# Designing a minibinder against a MurR/RpiR family regulator

How do you cover exposed leucines and methionines when they lie among arginines, lysines, histidines and acidic residues? That is the problem at this largely helical site on a MurR/RpiR family transcriptional regulator from Macrococcus. A binder has to bury nonpolar surface while leaving each nearby charge a partner or access to water.

Target sequence: MSMPIVLNQLQSIEHLLSPVEKRIAALIKESPLDFATLPGKTLAVQAEVSESALVRFSQRIGFSGLREMKLVLMRDLHMLEHEIQLRQKTDSTSALIHQTFNGMQEALKRTERLLDFKQIDGAAEVIELEKRVLIYCQTDQISVALDFKLRLAEIGISCDIVQTYERYLKLASYFKVVMMMDEYKPEQPLSSHQTLIMLGHQVSPRAQVNLLSSYEQDMTSRLVQHAVIDVLYIKIRHLQSIT

Starting minibinder, 94 residues: VDLAEILRAFANYLIDAMLEIFDDDDEDDALEDFRDLLDAAVANFQRALRDNRDGDDEDDIEEAREAFRDLLDHFVDAFLAFLDDDFDDDDRRR

The two are predicted to dock like this:
């Protein structure tokens, strides 16, 4: 949580960056305060990219554009510089409440911007069509998976949850819809008749649907994933109501 | 009561206000609105320090003032950088 939000988001997608995006990320990592304060024209020249590439990159990691990304980066660097001394004096419960809720609100805002309505539509359509979902998740995300399973059961959709790669390998071929929460684990591609839905902060090039949330830690990660599952569930219910 | 929280709240306030300036204003209006924003931010910060009785350590209050001045200085730099960027590309696709 002490790392600036922009740097956290970069770390989460570093392995998925294009050559253009890698140059932008390198500039941010090497000189974050300069990035936050220099003109976009100057940054574009330094990274050897177009100004529009800077804007698109900012949007890919959950900001409205380059201006918001720069201001949020600048805020976080400033707070990091000064926060050590002030934090020691502000460990009151009131401070904890406000800091916790502010972080959650920002994460939800970023997640809303990352979440593509076409991806929600695609996931909802395939889940409603097949009526069966296999969820692969790790221990930290089991509460999100269990909640989704309960919601799907209420509307006639069965869901199985696996938490180990071994069990995933044994069961995956029996499902046409597989949802993976958090990290992409399997090396084997799914068949052309299967749909892979990724839920989390990483985009998989092998997934047909990527339900993106912002990169968050601990409880905030589960918060944003619950929000995505809620939207998906509401969309599935909507599809059922018009069928 | 929480000087770091007060500073973070002001940073968030400045972010939102500055984005609105560049979403809504043309260049001449943006400069005037930014000056008004800075004046309001200073006045509101001074009021927040007076209202915060939990900040009874004078060294902590002065540290917060320094942090706030530094924050404003960075926002001035960002504002000037945004003016230089003026609408060559898709930065305003909101």
């Amino acid at each position: 949580m002490s790392m600036p939000i922009v740097l956290n988001q970069l770390q989460s997608i570093e392995h998925l960056l294009s050559p253009v995006e890698k140059r932008i990320a390198a500039l941010i990592k090497e000189s974050p305060l300069d990035f936050a304060t220099l003109p976009g024209k100057t940054l574009a020249v330094q990274a050897e990219v177009s100004e529009s590439a800077l804007v698109r990159f900012s949007q890919r990691i959950g900001f409205s554009g380059l201006r918001e990304m720069k201001l949020v980066l600048m805020r976080d660097l400033h707070m990091l510089e000064h926060e050590i001394q002030l934090r020691q004096k502000t460990d009151s419960t009131s401070a904890l409440i406000h800091q916790t809720f502010n972080g959650m609100q920002e994460a939800l805002k970023r997640t809303e911007r990352l979440l593509d309505f076409k991806q929600i539509d695609g996931a909802a359509e395939v889940i409603e069509l097949e009526k069966r979902v296999l969820i692969y998740c790790q221990t930290d995300q089991i509460s999100v998976a269990l909640d989704f399973k309960l919601r799907l059961a209420e509307i006639g959709i069965s869901c199985d949850i696996v938490q180990t790669y071994e069990r995933y390998l044994k069961l995956a071929s029996y499902f046409k819809v597989v949802m993976m929460m958090d990290e992409y684990k399997p090396e084997q591609p799914l068949s052309s008749h299967q749909t892979l839905i990724m839920l989390g902060h990483q985009v998989s090039p092998r997934a047909q649907v990527n339900l993106l949330s912002s990169y968050e830690q601990d409880m905030t990660s589960r918060l944003v994933q619950h929000a995505v599952i809620d939207v998906l569930y509401i969309k599935i219910r909507h599809l059922q109501s018009i069928t | 009561v929480d000087l770091a929280e007060i500073l973070r709240a002001f940073a968030n306030y400045l972010i939102d206000a500055m984005l609105e300036i560049f979403d809504d204003d043309d260049e001449d209006d943006a400069l005037e609105d930014f000056r008004d924003l800075l004046d309001a931010a200073v006045a509101n910060f001074q009021r927040a320090l007076r209202d915060n009785r939990d900040g009874d350590d004078e060294d902590d209050i002065e540290e917060a003032r320094e942090a706030f001045r530094d924050l404003l200085d960075h926002f001035v730099d960002a504002f000037l950088a945004f003016l230089d960027d003026d609408f060559d590309d898709d930065d305003r696709r909101r």

All structures and binding effects here are predicted by computation, and none was measured in a laboratory. The binder meets the target mainly through helices 1 and 3. Each design adds mutations to the incumbent, the best design so far, and they carry forward only if it becomes the new incumbent.

## 1. L71Q + R93L

Binder Leu71, in helix 3, rests against target His78, with a backbone hydrogen bond between them; loop residue Arg93 has no lasting target contact. The design is a far poorer predicted binder, with no reliable bound model. A polar glutamine may cover the histidine ring badly, though its effect is not isolated.

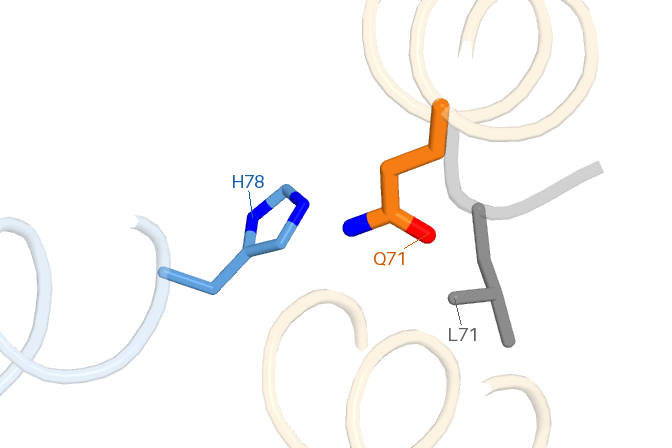
L71Q beside target His78, with the old side chain gray, the new one orange and the target residue blue. The close-ups each come from a single predicted structure, whose polar contacts are dashed; only those that persist from model to model count as bonds in the text.

## 2. R8W + F75I + D85N

In binder helix 1, Arg8 touches target Met79 and pairs with Asp76, near the like-charged Arg75. In helix 3, Phe75 covers target Leu71 and Met74, while Asp85 touches target Pro39 and hydrogen-bonds to the Gly40 and Lys41 backbone. This is expected to be a much weaker binder, and it cannot be placed with confidence. Lost charges, tryptophan's bulk or the missing phenyl ring could each contribute.

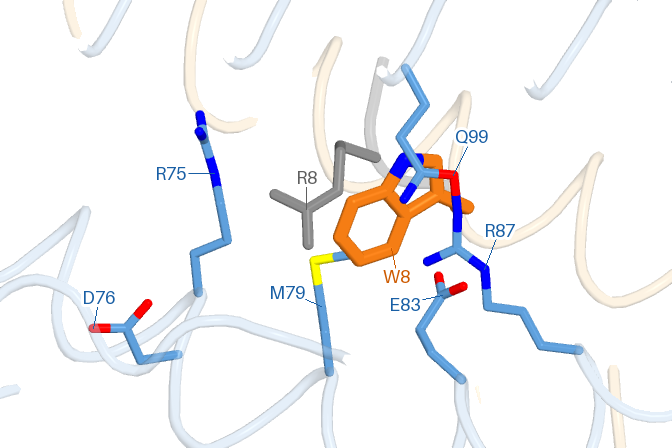
R8W with target Arg75, Asp76 and Met79.

## 3. D2S + E5T

At the binder's N-terminus, Asp2 touches target Ala95 and Glu5 touches target His98. Predicted binding is essentially unchanged, so the starting design stays. Both new residues hydrogen-bond to target Asp91, and Thr5 also bonds to target Gln99. Such peripheral bonds probably do little more than replace bonds to water.

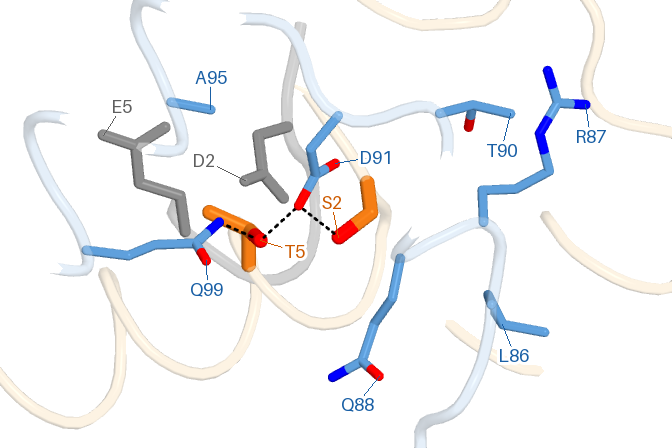
D2S + E5T with target Asp91, Ala95 and Gln99.

## 4. F82N + R94K

Binder Phe82, in helix 3, lies across target Arg67, Lys70 and Leu71, whereas the terminal Arg94 only grazes target Ser64. The result is a much poorer predicted binder with no dependable pose. The ring is the likelier loss, since a small amide cannot cover leucine and the hydrocarbon stems of arginine and lysine.

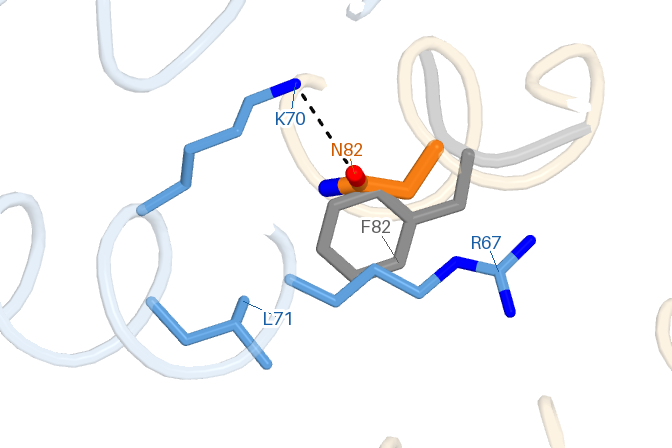
F82N with target Arg67, Lys70 and Leu71.

## 5. E5D + A78I + R94D

Binder Glu5 touches target His98, Ala78 in helix 3 brushes target Leu71 and Met74, and Arg94 grazes target Ser64. A far weaker binder is expected, and no convincing complex emerges. Branched isoleucine may crowd the space between binder Phe75 and Phe82, although the other mutations could matter too.

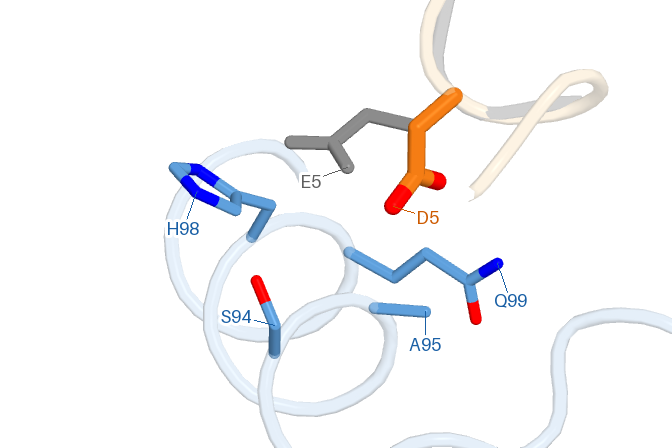
E5D laid onto the incumbent's pose, near target Ala95, His98 and Gln99.

## 6. L7K + R94K

Binder Leu7, in helix 1, sits against target Met79, and Arg94 lightly meets target Ser64. This design is a poorer predicted binder. Lys7 still reaches Met79 and hydrogen-bonds to the target His78 backbone, but the binder shifts and its Arg8 loses the salt bridge to target Asp76. Accommodating a charge beside methionine may cost more than the new bond returns.

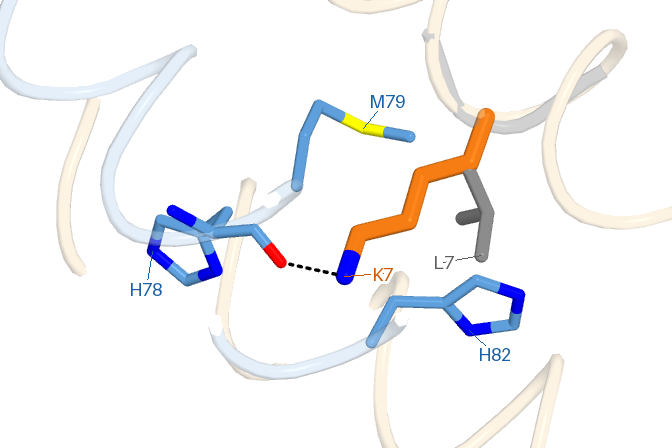
L7K with target His78, Met79 and His82, the old binder laid onto the new pose.

## 7. A67R + F82S + D89P

Binder Ala67, in helix 3, touches target His82 and has a backbone hydrogen bond with His78. Binder Phe82 covers target Arg67, Lys70 and Leu71, and loop residue Asp89 skims target Ser52. The combination is expected to be a much weaker binder, with no trustworthy placement. Losing Phe82, as in design 4, is a plausible cause, so this says little about A67R itself.

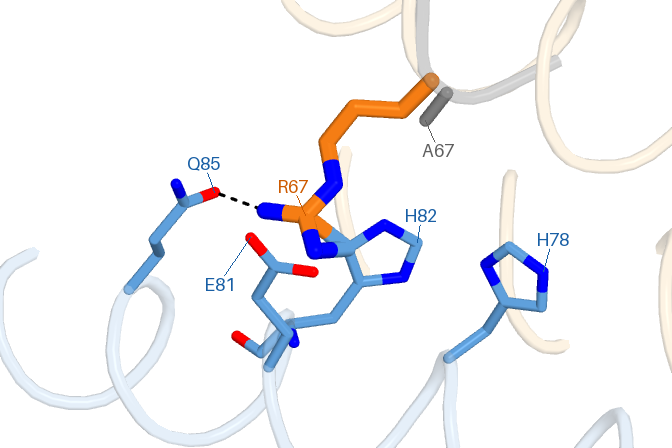
A67R with target His78, Glu81, His82 and Gln85.

## 8. E5Q + A67L + R93E

Binder Glu5 meets target His98, Ala67 meets target His78 and His82, and Arg93 has no regular partner. The outcome is a poorer predicted binder. Leu67 merely keeps alanine's contacts, while Gln5 and Glu93 make no steady ones. Apart from the lost touch on His98, the contacts offer little explanation.

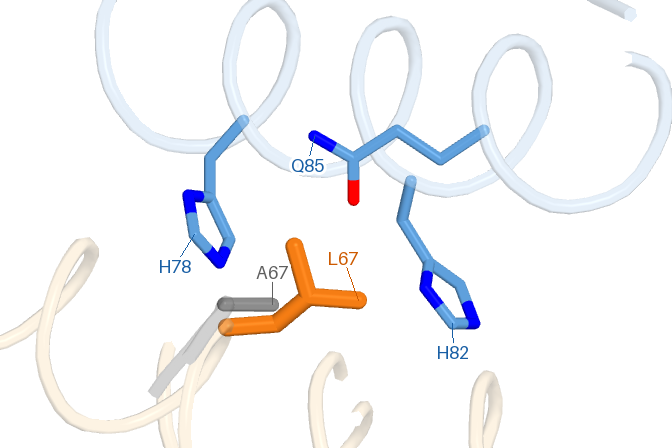
A67L with target His78, His82 and Gln85.

## 9. E63I + D73Q + D77L

These acidic residues lie along binder helix 3: Glu63 touches target Gln85, Asp73 has no steady partner, and Asp77 just reaches target Thr37. The design is a better predicted binder and becomes the incumbent.

Ile63 now rests on target Leu86 and Leu77 on target Thr37, although binder Asp84 loses a backbone hydrogen bond with target Lys41. Nonpolar side chains probably extend the buried surface without the cost of stripping water from carboxylates. The gain belongs to the mutations as a set.

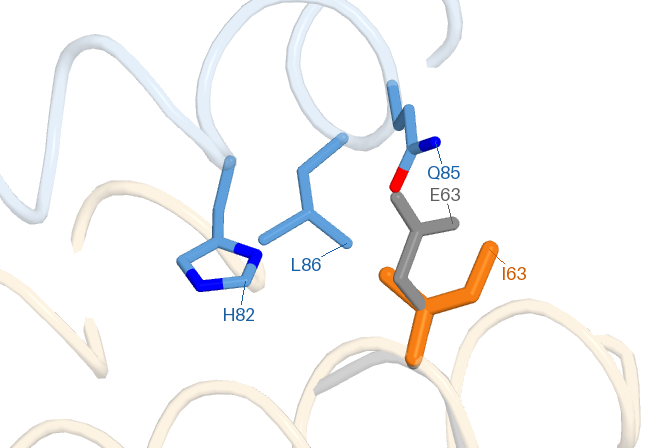
E63I with target His82, Gln85 and Leu86.

## 10. R8M + H74Y + D85F

In the new incumbent, Arg8 touches target Met79 and pairs with Glu83, near Arg75. Binder His74, in helix 3, meets target Leu33 and Met74, and Asp85 bonds to the target Gly40 backbone near Glu51. This is a far poorer predicted binder.

Met8 lies against target Arg75 and Met79, Tyr74 adds target His78, and Phe85 reaches target Gly40, Glu51 and Leu66, but binder Leu77 and Asp84 lose their contacts. Relieving like-charge pairs may not repay the lost salt bridge and backbone bond.

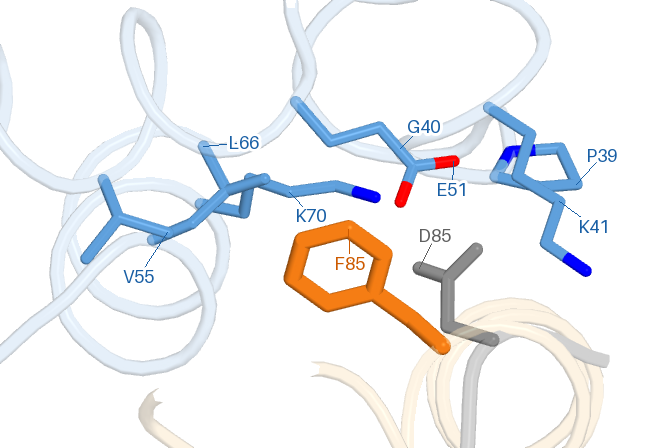
D85F with target Pro39, Gly40, Glu51 and Leu66.

## 11. N12Y + D84Y

Binder Asn12, in helix 1, hydrogen-bonds to target Arg75, and Asp84, in helix 3, leans on target Pro39. The pair is expected to make a much weaker binder, and the bound arrangement is uncertain. Tyrosine may be too long to reproduce asparagine's bond.

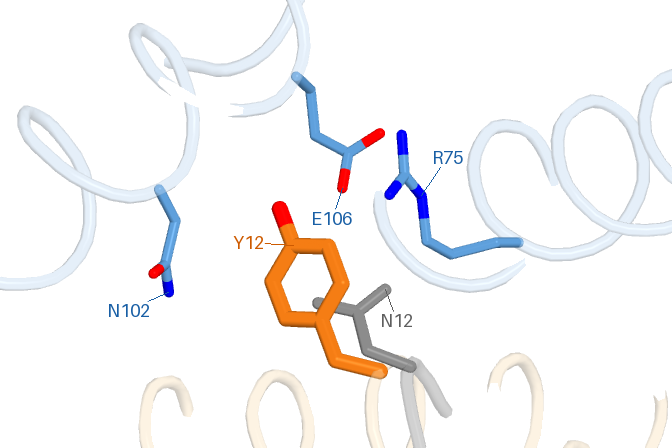
N12Y with target Arg75, Asn102 and Glu106.

## 12. L3I + A11R + D88P

In binder helix 1, Leu3 touches target Leu86 and Ala11 touches target Arg75; in helix 3, Asp88 pairs with target Lys41. A far poorer predicted binder results, without a credible pose. Arg11 would put bulk and positive charge against another arginine, while proline removes a salt bridge and may distort the helix end.

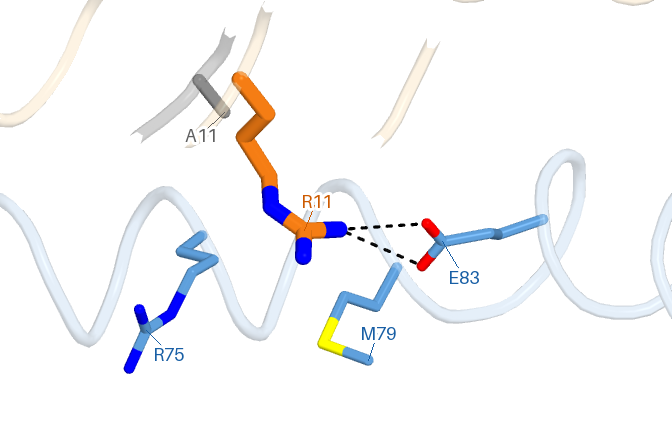
A11R with target Arg75, Met79 and Glu83.

## 13. A11M + A64S + F82Y

Binder Ala11 adjoins target Arg75, Ala64 in helix 3 brushes target Leu86, and Phe82 covers target Arg67, Lys70 and Leu71. The design is expected to be a far weaker binder, and no reliable complex is found. Methionine may not fit alanine's space, or tyrosine's hydroxyl may be buried without a partner.

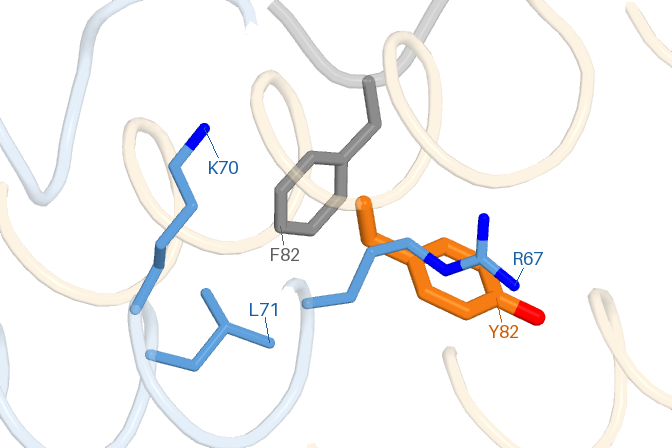
F82Y laid onto the incumbent's pose, with target Arg67, Lys70 and Leu71.

## 14. N12Y + F75L

Binder Asn12 bonds to target Arg75, while Phe75 spans target Leu71 and Met74. Together the mutations give a much poorer predicted binder. Tyr12 touches Arg75 without the hydrogen bond, Leu75 reaches only Met74, and binder Leu7 and Ala11 lose contacts. Both substitutions plausibly loosen the fit along the same target helix.

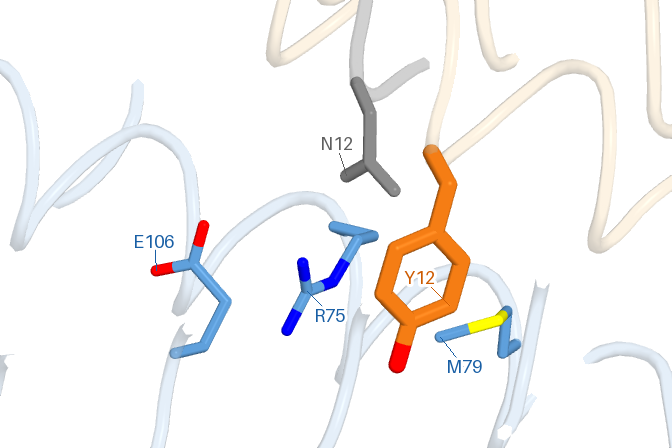
N12Y with target Arg75, Met79 and Glu106.

## 15. H74Y + D88Q

Binder His74 contacts target Leu33 and Met74, and Asp88 forms a salt bridge with target Lys41. The expectation is a much weaker binder. Tyr74 trades target Leu33 for His78, Gln88 has no steady partner, and binder Met18, Leu19 and Phe75 lose some packing. The larger ring may disturb its neighbours while the neutral amide releases Lys41.

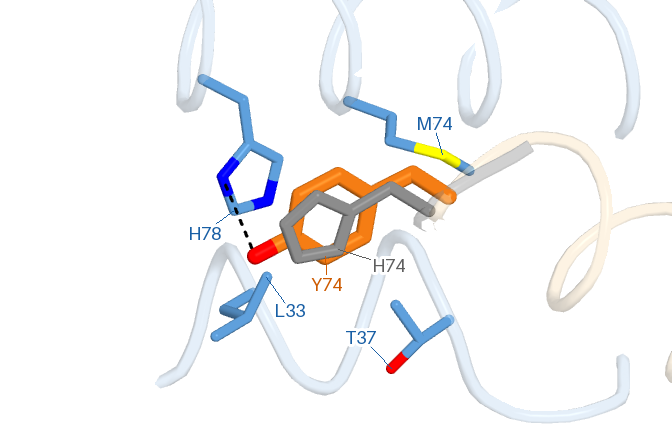
H74Y with target Leu33, Thr37, Met74 and His78.

## 16. D2M + A81F

Binder Asp2 touches target Thr90 and Ala95, and Ala81, in helix 3, nestles against target loop residues Leu38 and Pro39. This variant is a far poorer predicted binder. Met2 meets target Ala95 and Gln99, and Phe81 meets target Thr37 and Pro39, but binder Leu77, Asp84 and Asp88 lose their partners. That pattern suggests the ring props helix 3 away from the loop.

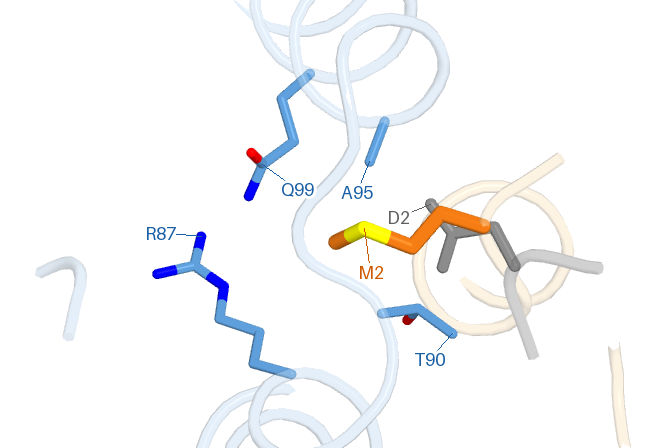
D2M with target Thr90, Ala95 and Gln99.

## 17. A67R + R69V

Binder Ala67 contacts target His78 and His82, while Arg69, also in helix 3, has no lasting target contact. The design is expected to be a stronger binder and takes over as incumbent.

Binder Arg67 lies along target Glu81 and His82 and hydrogen-bonds to Gln85. Binder Leu7, Ile63 and His74 gain contacts, while Leu3 and Ala4 leave target Leu86. Arginine's long stem and polar tip seem suited to this polar patch, offering a bond that leucine could not in design 8. R69V may contribute too.

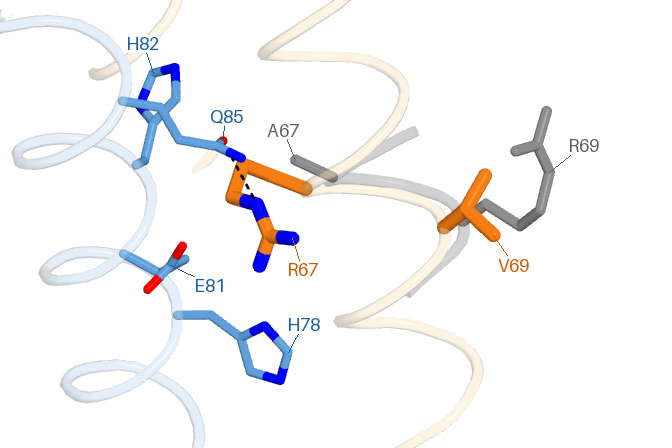
A67R + R69V with target His78, Glu81, His82 and Gln85.

## 18. E5M + F82H

Binder Glu5 now has no steady partner, and Phe82 still covers target Arg67, Lys70 and Leu71. The result is a much poorer predicted binder. Met5 finds target Ala95, but binder His82 only grazes target Arg67. The binder moves, and its Asp57 and Asp60 lose their salt bridges to target Lys89. A smaller, more polar ring probably cannot replace phenylalanine here.

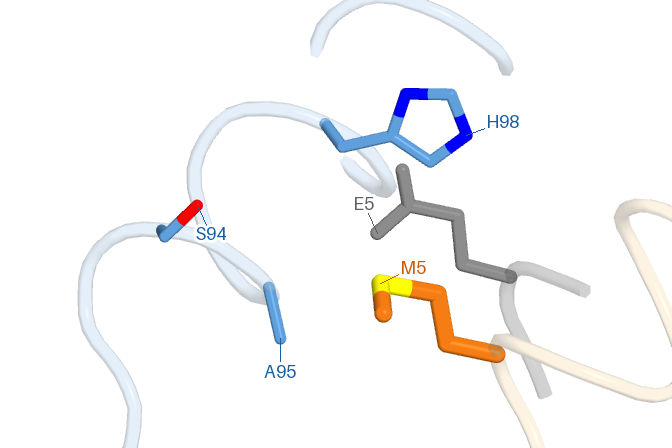
E5M with target Ser94, Ala95 and His98.

## What this target wants from a binder

The best is design 17, carrying E63I + A67R + R69V + D73Q + D77L. It is a far better predicted binder than the start, with a confidently modelled interface.

Final sequence: VDLAEILRAFANYLIDAMLEIFDDDDEDDALEDFRDLLDAAVANFQRALRDNRDGDDEDDIEIARERFVDLLQHFVLAFLAFLDDDFDDDDRRR

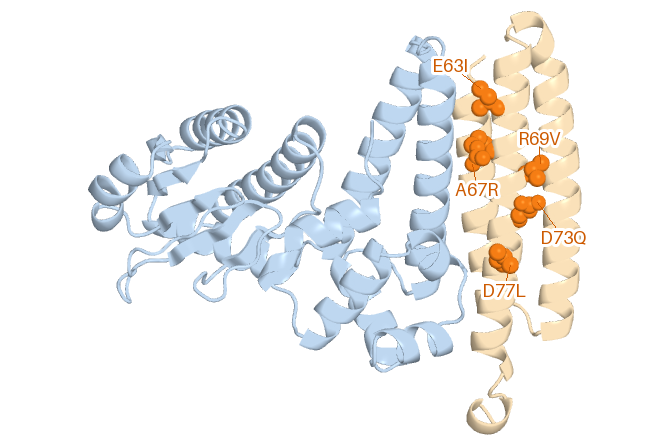
The final complex, with the target pale blue, the binder pale orange and side chains that differ from the start as orange spheres.

The predictions favor a nonpolar core. Binder Ile15, Met18, Leu19, Phe75 and Phe82 surround target Leu71, and binder Leu7 covers target Met79. Every design replacing either phenylalanine is a far poorer predicted binder, though each also carries other mutations.

Around that core, they favor aliphatic residues at binder positions 63 and 77 and arginine at 67. They also favor keeping specific polar pairings: binder Asn12 with target Arg75, binder Asp85 with the target Gly40 backbone, and binder Asp88 with target Lys41.

With the caution that no mutation is tested alone, the predictions argue against enlarging binder Ala11, Ala78 or Ala81, putting tyrosine at 12 or 74, or putting lysine at 7. They favor leaving the close-fitting centre intact and extending the contact along helix 3.